Engineer: Which surface of the target does this binder cover? The target is a phage tail protein, possibly just one domain of it, and the binder is a 70-residue minibinder.

Target: MYKIIISVNNNEEVWTLPHCPPDFPIPQPEQHHETYEGLSRDYRRIGPLGLRHMEWTALLPVHRYPFMPSEASADGWAYVDFFDRWRDKKMPFRLIVLDSKGAARLNMPVTVNSFDVTVRKNGDLEYSIAVTEYRFIT

Starting binder: SVDEQIERIRKLAPGLSEEDIAEVRRILEKMARSGTNVSGFSLDELISIFEALGLDPKVVEALREALRNQ

Here is the predicted structure of the unmutated complex.
Amino acid sequence: MYKIIISVNNNEEVWTLPHCPPDFPIPQPEQHHETYEGLSRDYRRIGPLGLRHMEWTALLPVHRYPFMPSEASADGWAYVDFFDRWRDKKMPFRLIVLDSKGAARLNMPVTVNSFDVTVRKNGDLEYSIAVTEYRFIT
Amino acid sequence: SVDEQIERIRKLAPGLSEEDIAEVRRILEKMARSGTNVSGFSLDELISIFEALGLDPKVVEALREALRNQ
């Protein structure tokens, strides 16, 4: 089973997400080629890879369930507070996805475009999140 | 617990310096304080997390090599 880990601010906080949705997207960046007109023909310039984008919907339970990694918290509101706190501070997050063998298949800084939370009838939370890869200026 | 994972790491790679162990402990302690129960991670997972979180690449490689040789 894969795992999703999010860190922030030089590892000041590190959280394991409690629910790994079955159809987790692994983003592939667009490549931003250019076409320009020459004197006798068009030319194509191979361009840079763009920023990766992804979004997903998952649970933040307020109860412990068998599907939850033992590393994850059953305090769904603590995850909401975590996202609210660091988004308010204008900090990028680091998104890490580990495969079932423990290999990191995704490891990138991200910014959160949107984070929406719904409270389910049983009190568990459901969230939708959209993120864009963040590149530090060097 | 953090102590349990440190003992697993010491047994895996007994040649690590105490400075390296202290850095690994610092990462694990930050994880544990934030709401992550570090006891559930395998050594493969921890090494990948350490790399993603900025542990010295030489230490990461030493841990990976040690794990491959088990």
């Amino acid at each position: 089973m894969y795992k999703i880990i999010i860190s922030v601010n030089n590892n000041e906080e590190v959280w394991t997400l409690p629910h790994c949705p079955p159809d987790f997207p692994i983003p592939q960046p667009e490549q931003h080629h250019e076409t320009y007109e020459g004197l006798s023909r068009d030319y194509r310039r191979i361009g840079p890879l763009g920023l990766r984008h992804m979004e997903w919907t998952a649970l933040l339970p307020v109860h412990r369930y068998p599907f939850m990694p033992s590393e994850a918290s059953a305090d769904g509101w603590a995850y909401v507070d975590f996202f609210d706190r660091w988004r308010d501070k204008k900090m990028p997050f680091r998104l890490i996805v580990l495969d079932s063998k423990g290999a990191a298949r995704l490891n990138m800084p991200v910014t959160v475009n949107s984070f929406d939370v719904t409270v389910r009838k049983n009190g568990d939370l459901e969230y939708s999140i959209a993120v864009t890869e963040y590149r530090f200026i060097t | 617990s953090v102590d349990e994972q440190i003992e697993r790491i010491r047994k895996l790679a007994p040649g690590l310096s105490e400075e390296d162990i202290a850095e690994v402990r610092r990462i694990l302690e930050k994880m544990a304080r934030s709401g992550t129960n570090v006891s559930g991670f395998s050594l493969d997972e921890l090494i990948s997390i350490f790399e993603a979180l900025g542990l010295d690449p030489k230490v990461v490689e030493a841990l990976r090599e040690a794990l491959r040789n088990q």

Analyst: It covers strands bearing the target's K3, I5, V14, W15, I96 and L98, plus loops around N11, E71 and G102. The binder meets them with helix 2, helix 3 and the connecting loop. Every structure and binding effect here is a model prediction, not an experimental finding. Each candidate is compared with the baseline, the best design so far, and its mutations carry forward only if it does better.

Engineer: The binder's L53, in helix 3, rests against the target's N11 and hydrogen-bonds to it through its backbone. Suppose someone swaps in L53Q. Is that an upgrade for binding?

Analyst: No, a large predicted downgrade. Glutamine keeps those contacts and adds a hydrogen bond to N11. But the target's nonpolar V14 and I96 lie nearby, and that bond probably cannot repay the cost of partly burying a polar amide.

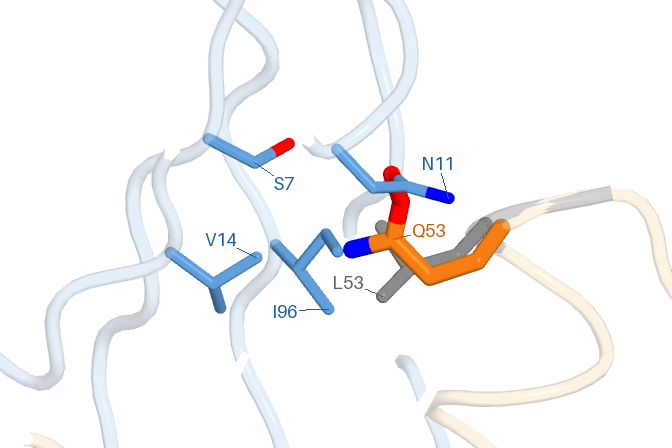
L53Q near the target's N11, V14 and I96, with the old side chain gray, the new one orange and target residues blue. Dashes in these pictures mark polar contacts in a single prediction; the discussion ignores those that don't recur across predictions.

Engineer: K30 in binder helix 2 touches the target's N11, and N37 in the binder's loop pairs backbones with the target's E71. Do K30R and N37Q leave binding intact?

Analyst: Yes, predicted binding is essentially untouched. Arginine trades its contact for a hydrogen bond to the target's N10 backbone. Glutamine keeps the E71 pairing, which uses no side-chain atoms.

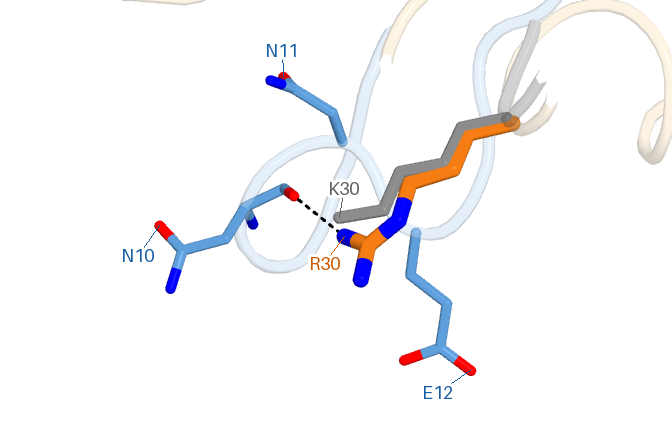
K30R beside the target's N10, N11 and E12.

Engineer: Back to the binder's L53, against the target's N11. Real talk, is L53F bad news for binding?

Analyst: No, the prediction is neutral news. Phenylalanine loses the backbone hydrogen bond but lies against the target's S7, N11, V14 and I96. The wider nonpolar contact may offset the loss.

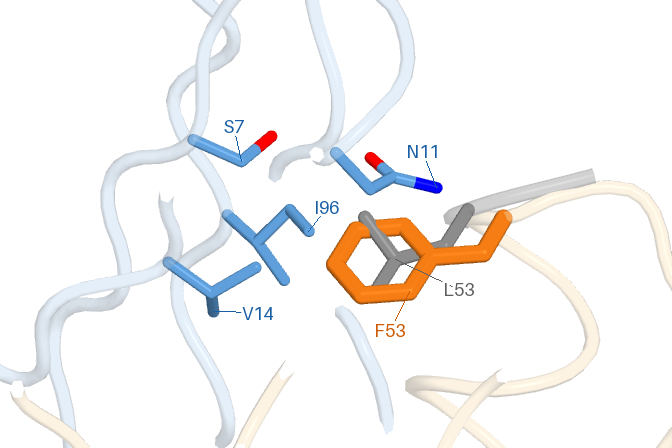
L53F among the target's S7, N11, V14 and I96.

Engineer: S48 in binder helix 3 hydrogen-bonds to the backbone of the target's G102. Is binding impaired by S48D?

Analyst: Yes, heavily impaired in the prediction. Aspartate touches the target's A104 and bonds to its backbone instead. A charged group may be costly so close to this loop, and unlike serine, aspartate normally cannot donate a hydrogen bond.

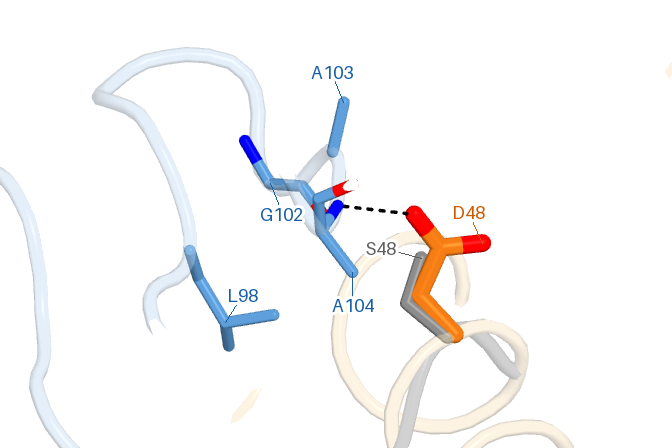
S48D near the target's G102, A103 and A104.

Engineer: M31 in binder helix 2 sits against the target's V14. Tell me if M31P compromises binding.

Analyst: Yes, predicted binding is compromised. Proline still touches V14, so lost contact doesn't explain it. It lacks the backbone NH that a helix relies on and probably strains helix 2.

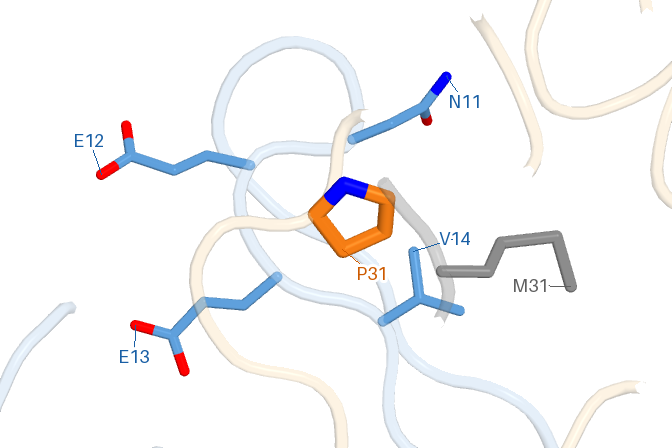
M31P near the target's E12 and V14, with the old binder laid onto the new pose.

Engineer: Suppose L53R replaces the binder's leucine against the target's N11. Is that an upgrade?

Analyst: No, a steep predicted downgrade. Arginine bonds to N11 through its side chain rather than its backbone, and the binder's K30 gains a salt bridge to the target's E12. As with glutamine, a polar group seems ill suited to this partly nonpolar patch, and the target's R94 may also repel it.

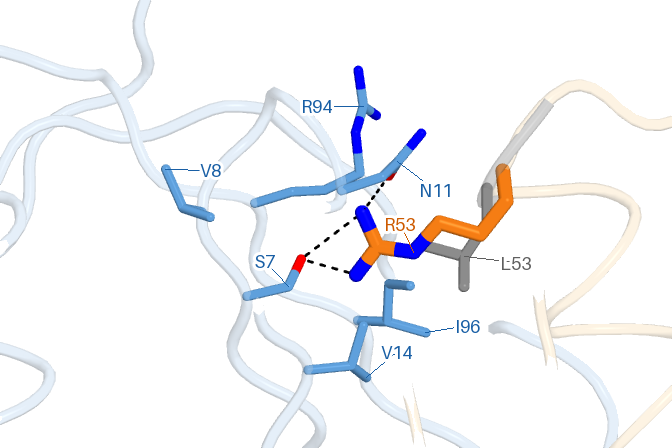
L53R near the target's N11, V14, R94 and I96.

Engineer: R33, in the binder's loop, has no lasting contact with the target. Does R33K leave binding intact?

Analyst: Yes, and it improves predicted binding, so R33K enters the baseline. Lysine keeps the positive charge and makes no lasting contact either, which leaves the gain unexplained.

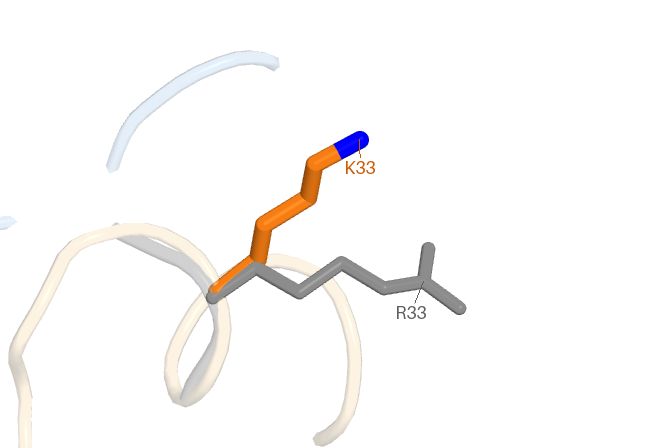
R33K, with no target residue close enough to be drawn.

Engineer: In this baseline, the binder's L53 touches the target's V14 as well as N11. Is L53A bad news?

Analyst: Yes, predicted binding suffers badly. Alanine only grazes N11, and the backbone hydrogen bond disappears. A methyl group is probably too small to cover the patch, so being nonpolar is not enough.

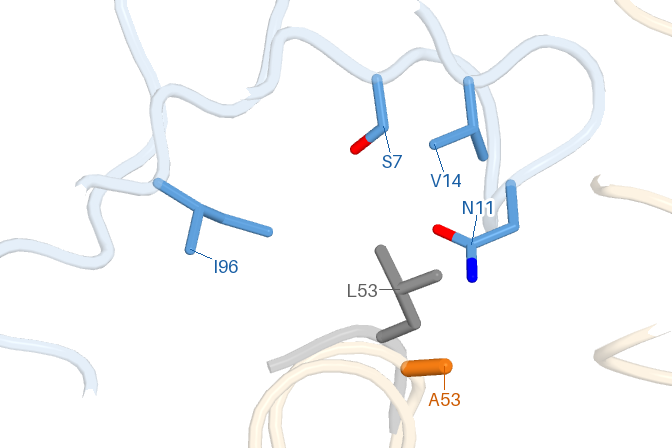
L53A near the target's S7, N11, V14 and I96.

Engineer: A52 in binder helix 3 nestles against the target's I96. Is binding impaired by A52V?

Analyst: Yes, the prediction has it impaired. Valine touches both I96 and the target's N107, but the binder's L53 loses the target's V14, and the binder's F41 loses contacts too. The extra bulk may nudge the helix out of place.

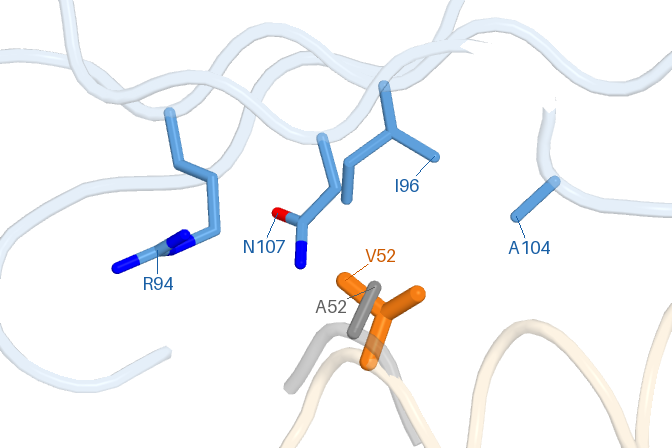
A52V beside the target's I96 and N107.

Engineer: R26 in binder helix 2 makes no regular target contact, while T36 in the binder's loop hydrogen-bonds to the target's V14 backbone. Tell me if R26K with T36S compromises binding.

Analyst: No, predicted binding is intact. Lysine also stays clear of the target, and serine retains the hydroxyl and the bond to V14. Threonine's methyl appears dispensable.

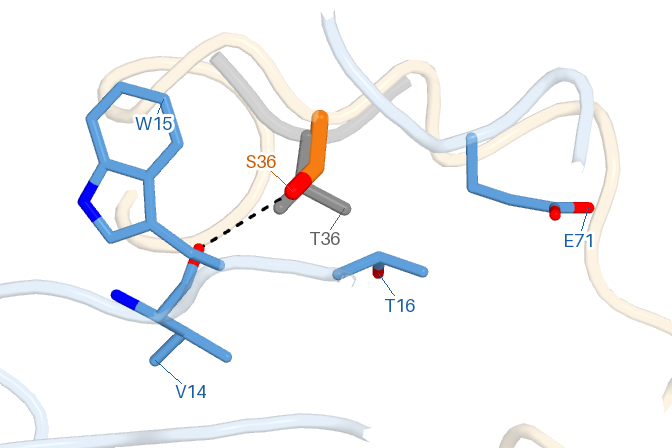
T36S near the target's V14, W15 and T16.

Engineer: Suppose we take R26K and T36S again and add F41V. F41, in the binder's loop, lies against the target's K3, I5 and E71, with a backbone hydrogen bond to E71. Is that an upgrade?

Analyst: Yes, a predicted upgrade, and all three join the baseline. Valine touches only E71. The binder's S36 leaves the target's V14 to hover near S70 through A72, and the binder's N37 pairs backbones with the target's S70. Since the other two mutations were neutral together, F41V seems to make the difference in this setting, perhaps because a smaller side chain lets the loop settle differently.

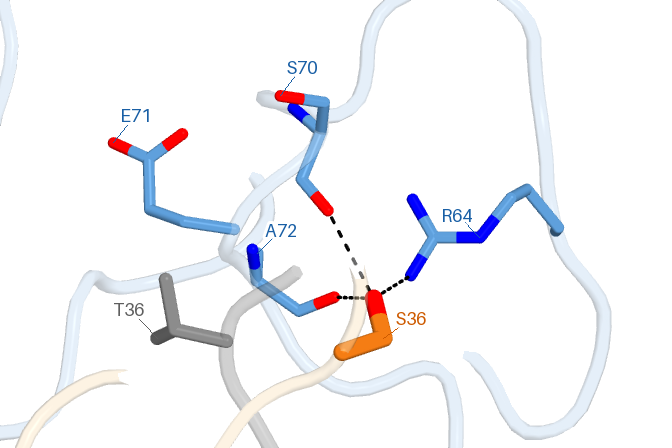
T36S near the target's S70, E71 and A72, with the old binder laid onto the new pose.

Engineer: The binder's M31 now touches the target's V14 and E71, its loop residue G35 brushes A72 and S73, and its L53 meets N11, V14 and I96. Do M31E, G35S and L53G leave binding intact?

Analyst: No, they severely impair predicted binding, and no reliable bound arrangement emerges. Glycine removes the leucine's packing, glutamate may repel E71, and serine restricts the loop. Any of these could contribute.

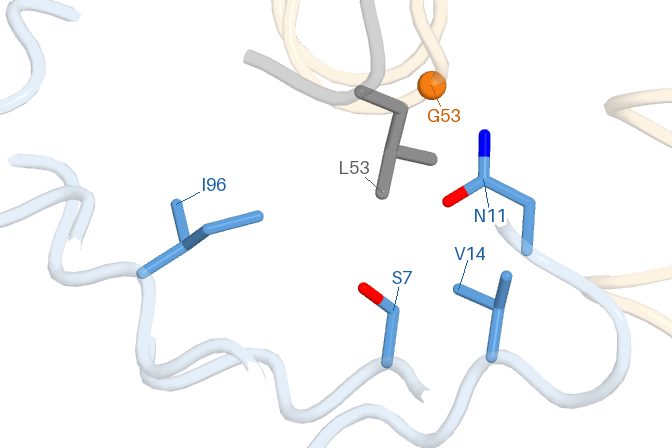
L53G near the target's N11, V14 and I96, with the candidate laid onto the baseline's pose.

Engineer: The binder's N37 pairs with the target's S70, and its S48 now rests against the target's G102. Are N37Q and S48T bad news?

Analyst: Yes, predicted binding suffers greatly. Glutamine pairs with the target's E71 instead, and threonine still touches G102, but the binder's K30, I49 and L53 all lose contacts. N37Q was tolerated earlier, which casts suspicion on threonine's added bulk. The loop has since rearranged, though, so neither mutation is cleared.

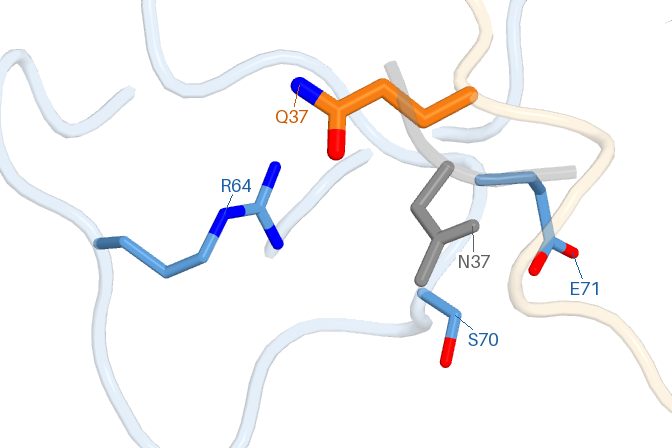
N37Q near the target's R64, S70 and E71.

Engineer: V38 in the binder's loop has no consistent partner. Its S48 touches the target's G102, and its A52 touches I96 with a backbone bond to N107. Is binding impaired by V38H, S48L and A52P?

Analyst: Yes, drastically in the prediction, which finds no convincing way to dock the binder. Proline could distort helix 3 and leucine could crowd G102, but the three effects can't be separated.

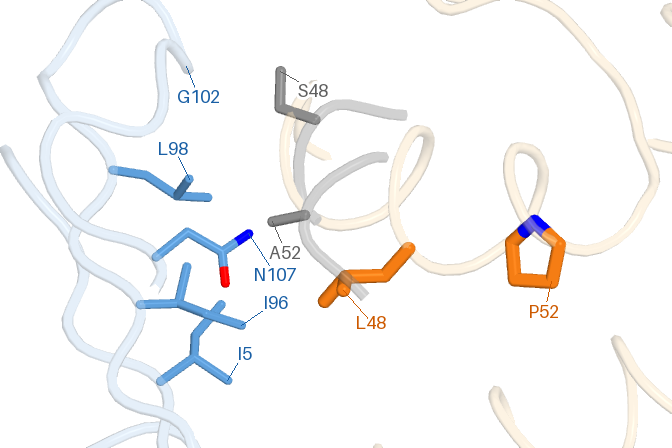
A52P and S48L near the target's I96, G102 and N107, with the candidate laid onto the baseline's pose.

Engineer: The binder's K30 lies along the target's E12 and V14, and its V38 remains unengaged. Tell me if K30H with V38Y compromises binding.

Analyst: Yes, predicted binding is badly compromised. Histidine touches the target's N11 and E12 and bonds to the N11 backbone. Tyrosine reaches the target's E71, while the binder's N37 loses its bonds to the target's S70. Disturbing that pairing could be the cost, as could losing lysine's charge beside E12.

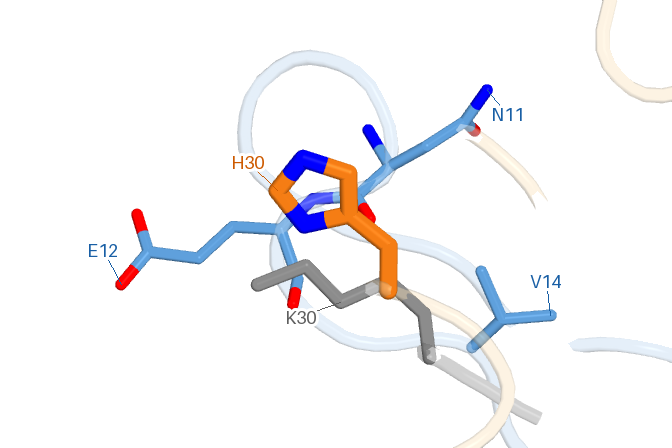
K30H beside the target's N11, E12 and V14.

Engineer: The binder's V41 touches the target's E71, and its L53 meets N11, V14 and I96. Suppose someone swaps in V41F and L53M. An upgrade?

Analyst: No, a large predicted downgrade, and the binder shifts on the target. Phenylalanine regains the target's I5, methionine misses I96, and the binder's K30 slips off the target's E12 and V14. Restoring the ring may undo the earlier gain, though methionine could share the blame.

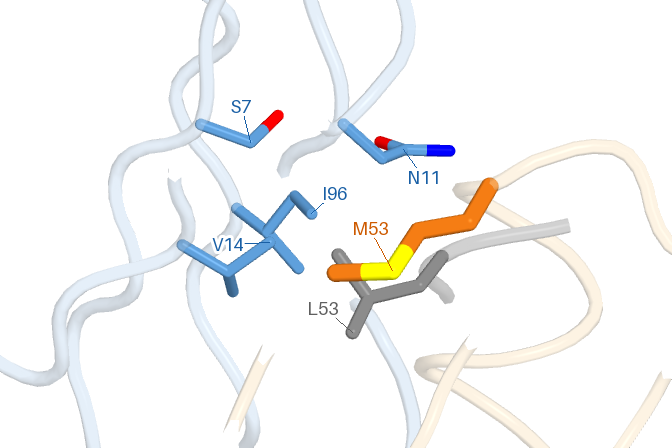
L53M near the target's N11, V14 and I96.

Engineer: V24 in binder helix 2 has no stable target contact, and its L53 has those same partners. Do V24I and L53I leave binding intact?

Analyst: Yes, and they improve predicted binding, so both enter the baseline. The binder's I24 stays off the target, and its I53 keeps just the backbone bond to the target's N11. The binder's K30 and K33 gain bonds to the target's E12 and V14 backbones, respectively, and K33 touches the target's W15 as the binder's S34 lets go. A subtle repacking may be responsible, but neither mutation can take sole credit.

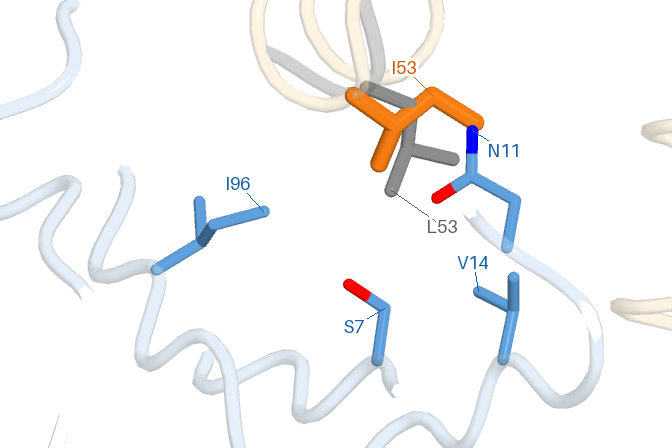
L53I near the target's S7, N11, V14 and I96.

Engineer: The binder's S36 now rests on the target's E71. Is S36G bad news?

Analyst: Yes, predicted binding suffers. Glycine only skims the target's R64 and S70 through S73, and the binder's K33 loses its hold on the target's V14, W15 and S73. A more flexible loop may position that lysine less well.

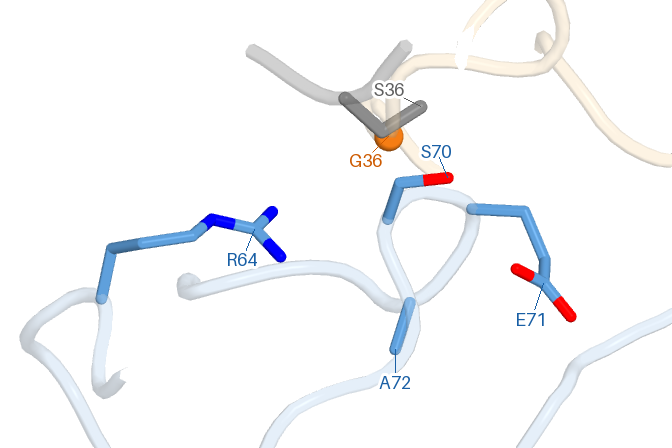
S36G near the target's R64, S70, E71 and A72.

Engineer: Which design is best overall?

Analyst: The one carrying V24I, R26K, R33K, T36S, F41V and L53I. It is predicted to bind far better than the start, with a confidently modelled interface.

Final binder: SVDEQIERIRKLAPGLSEEDIAEIRKILEKMAKSGSNVSGVSLDELISIFEAIGLDPKVVEALREALRNQ

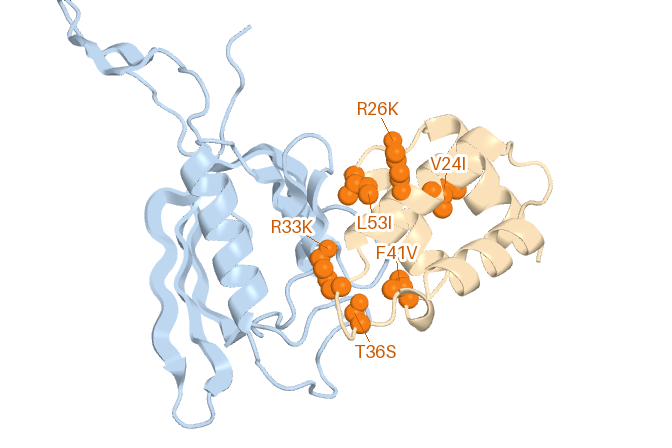
The final complex, with the target pale blue, the binder pale orange and side chains that differ from the start as orange spheres.

Engineer: So what does this target want from a binder?

Analyst: In helix 3, the predictions favor a sizeable nonpolar residue at binder position 53, beside the target's N11. Isoleucine is in the best design, and leucine and phenylalanine perform alike. They favor small neighbors, alanine at 52 against the target's I96 and serine at 48 against G102. The binder's I49 covers the target's K3 and I5, though no candidate varies it.

Along the target's E12 to W15 strand, the favored design places lysines at binder positions 30 and 33, bonding to the backbone, and methionine at 31 against V14. At the target's S70 and E71, it uses compact loop residues: the binder's S36, N37 and V41.

The predictions argue against polar or tiny side chains at binder position 53, aspartate at 48, extra bulk at 52, proline within the helices and glycine at 36. Added contacts alone are a poor guide, since several candidates gain them and still lose predicted binding.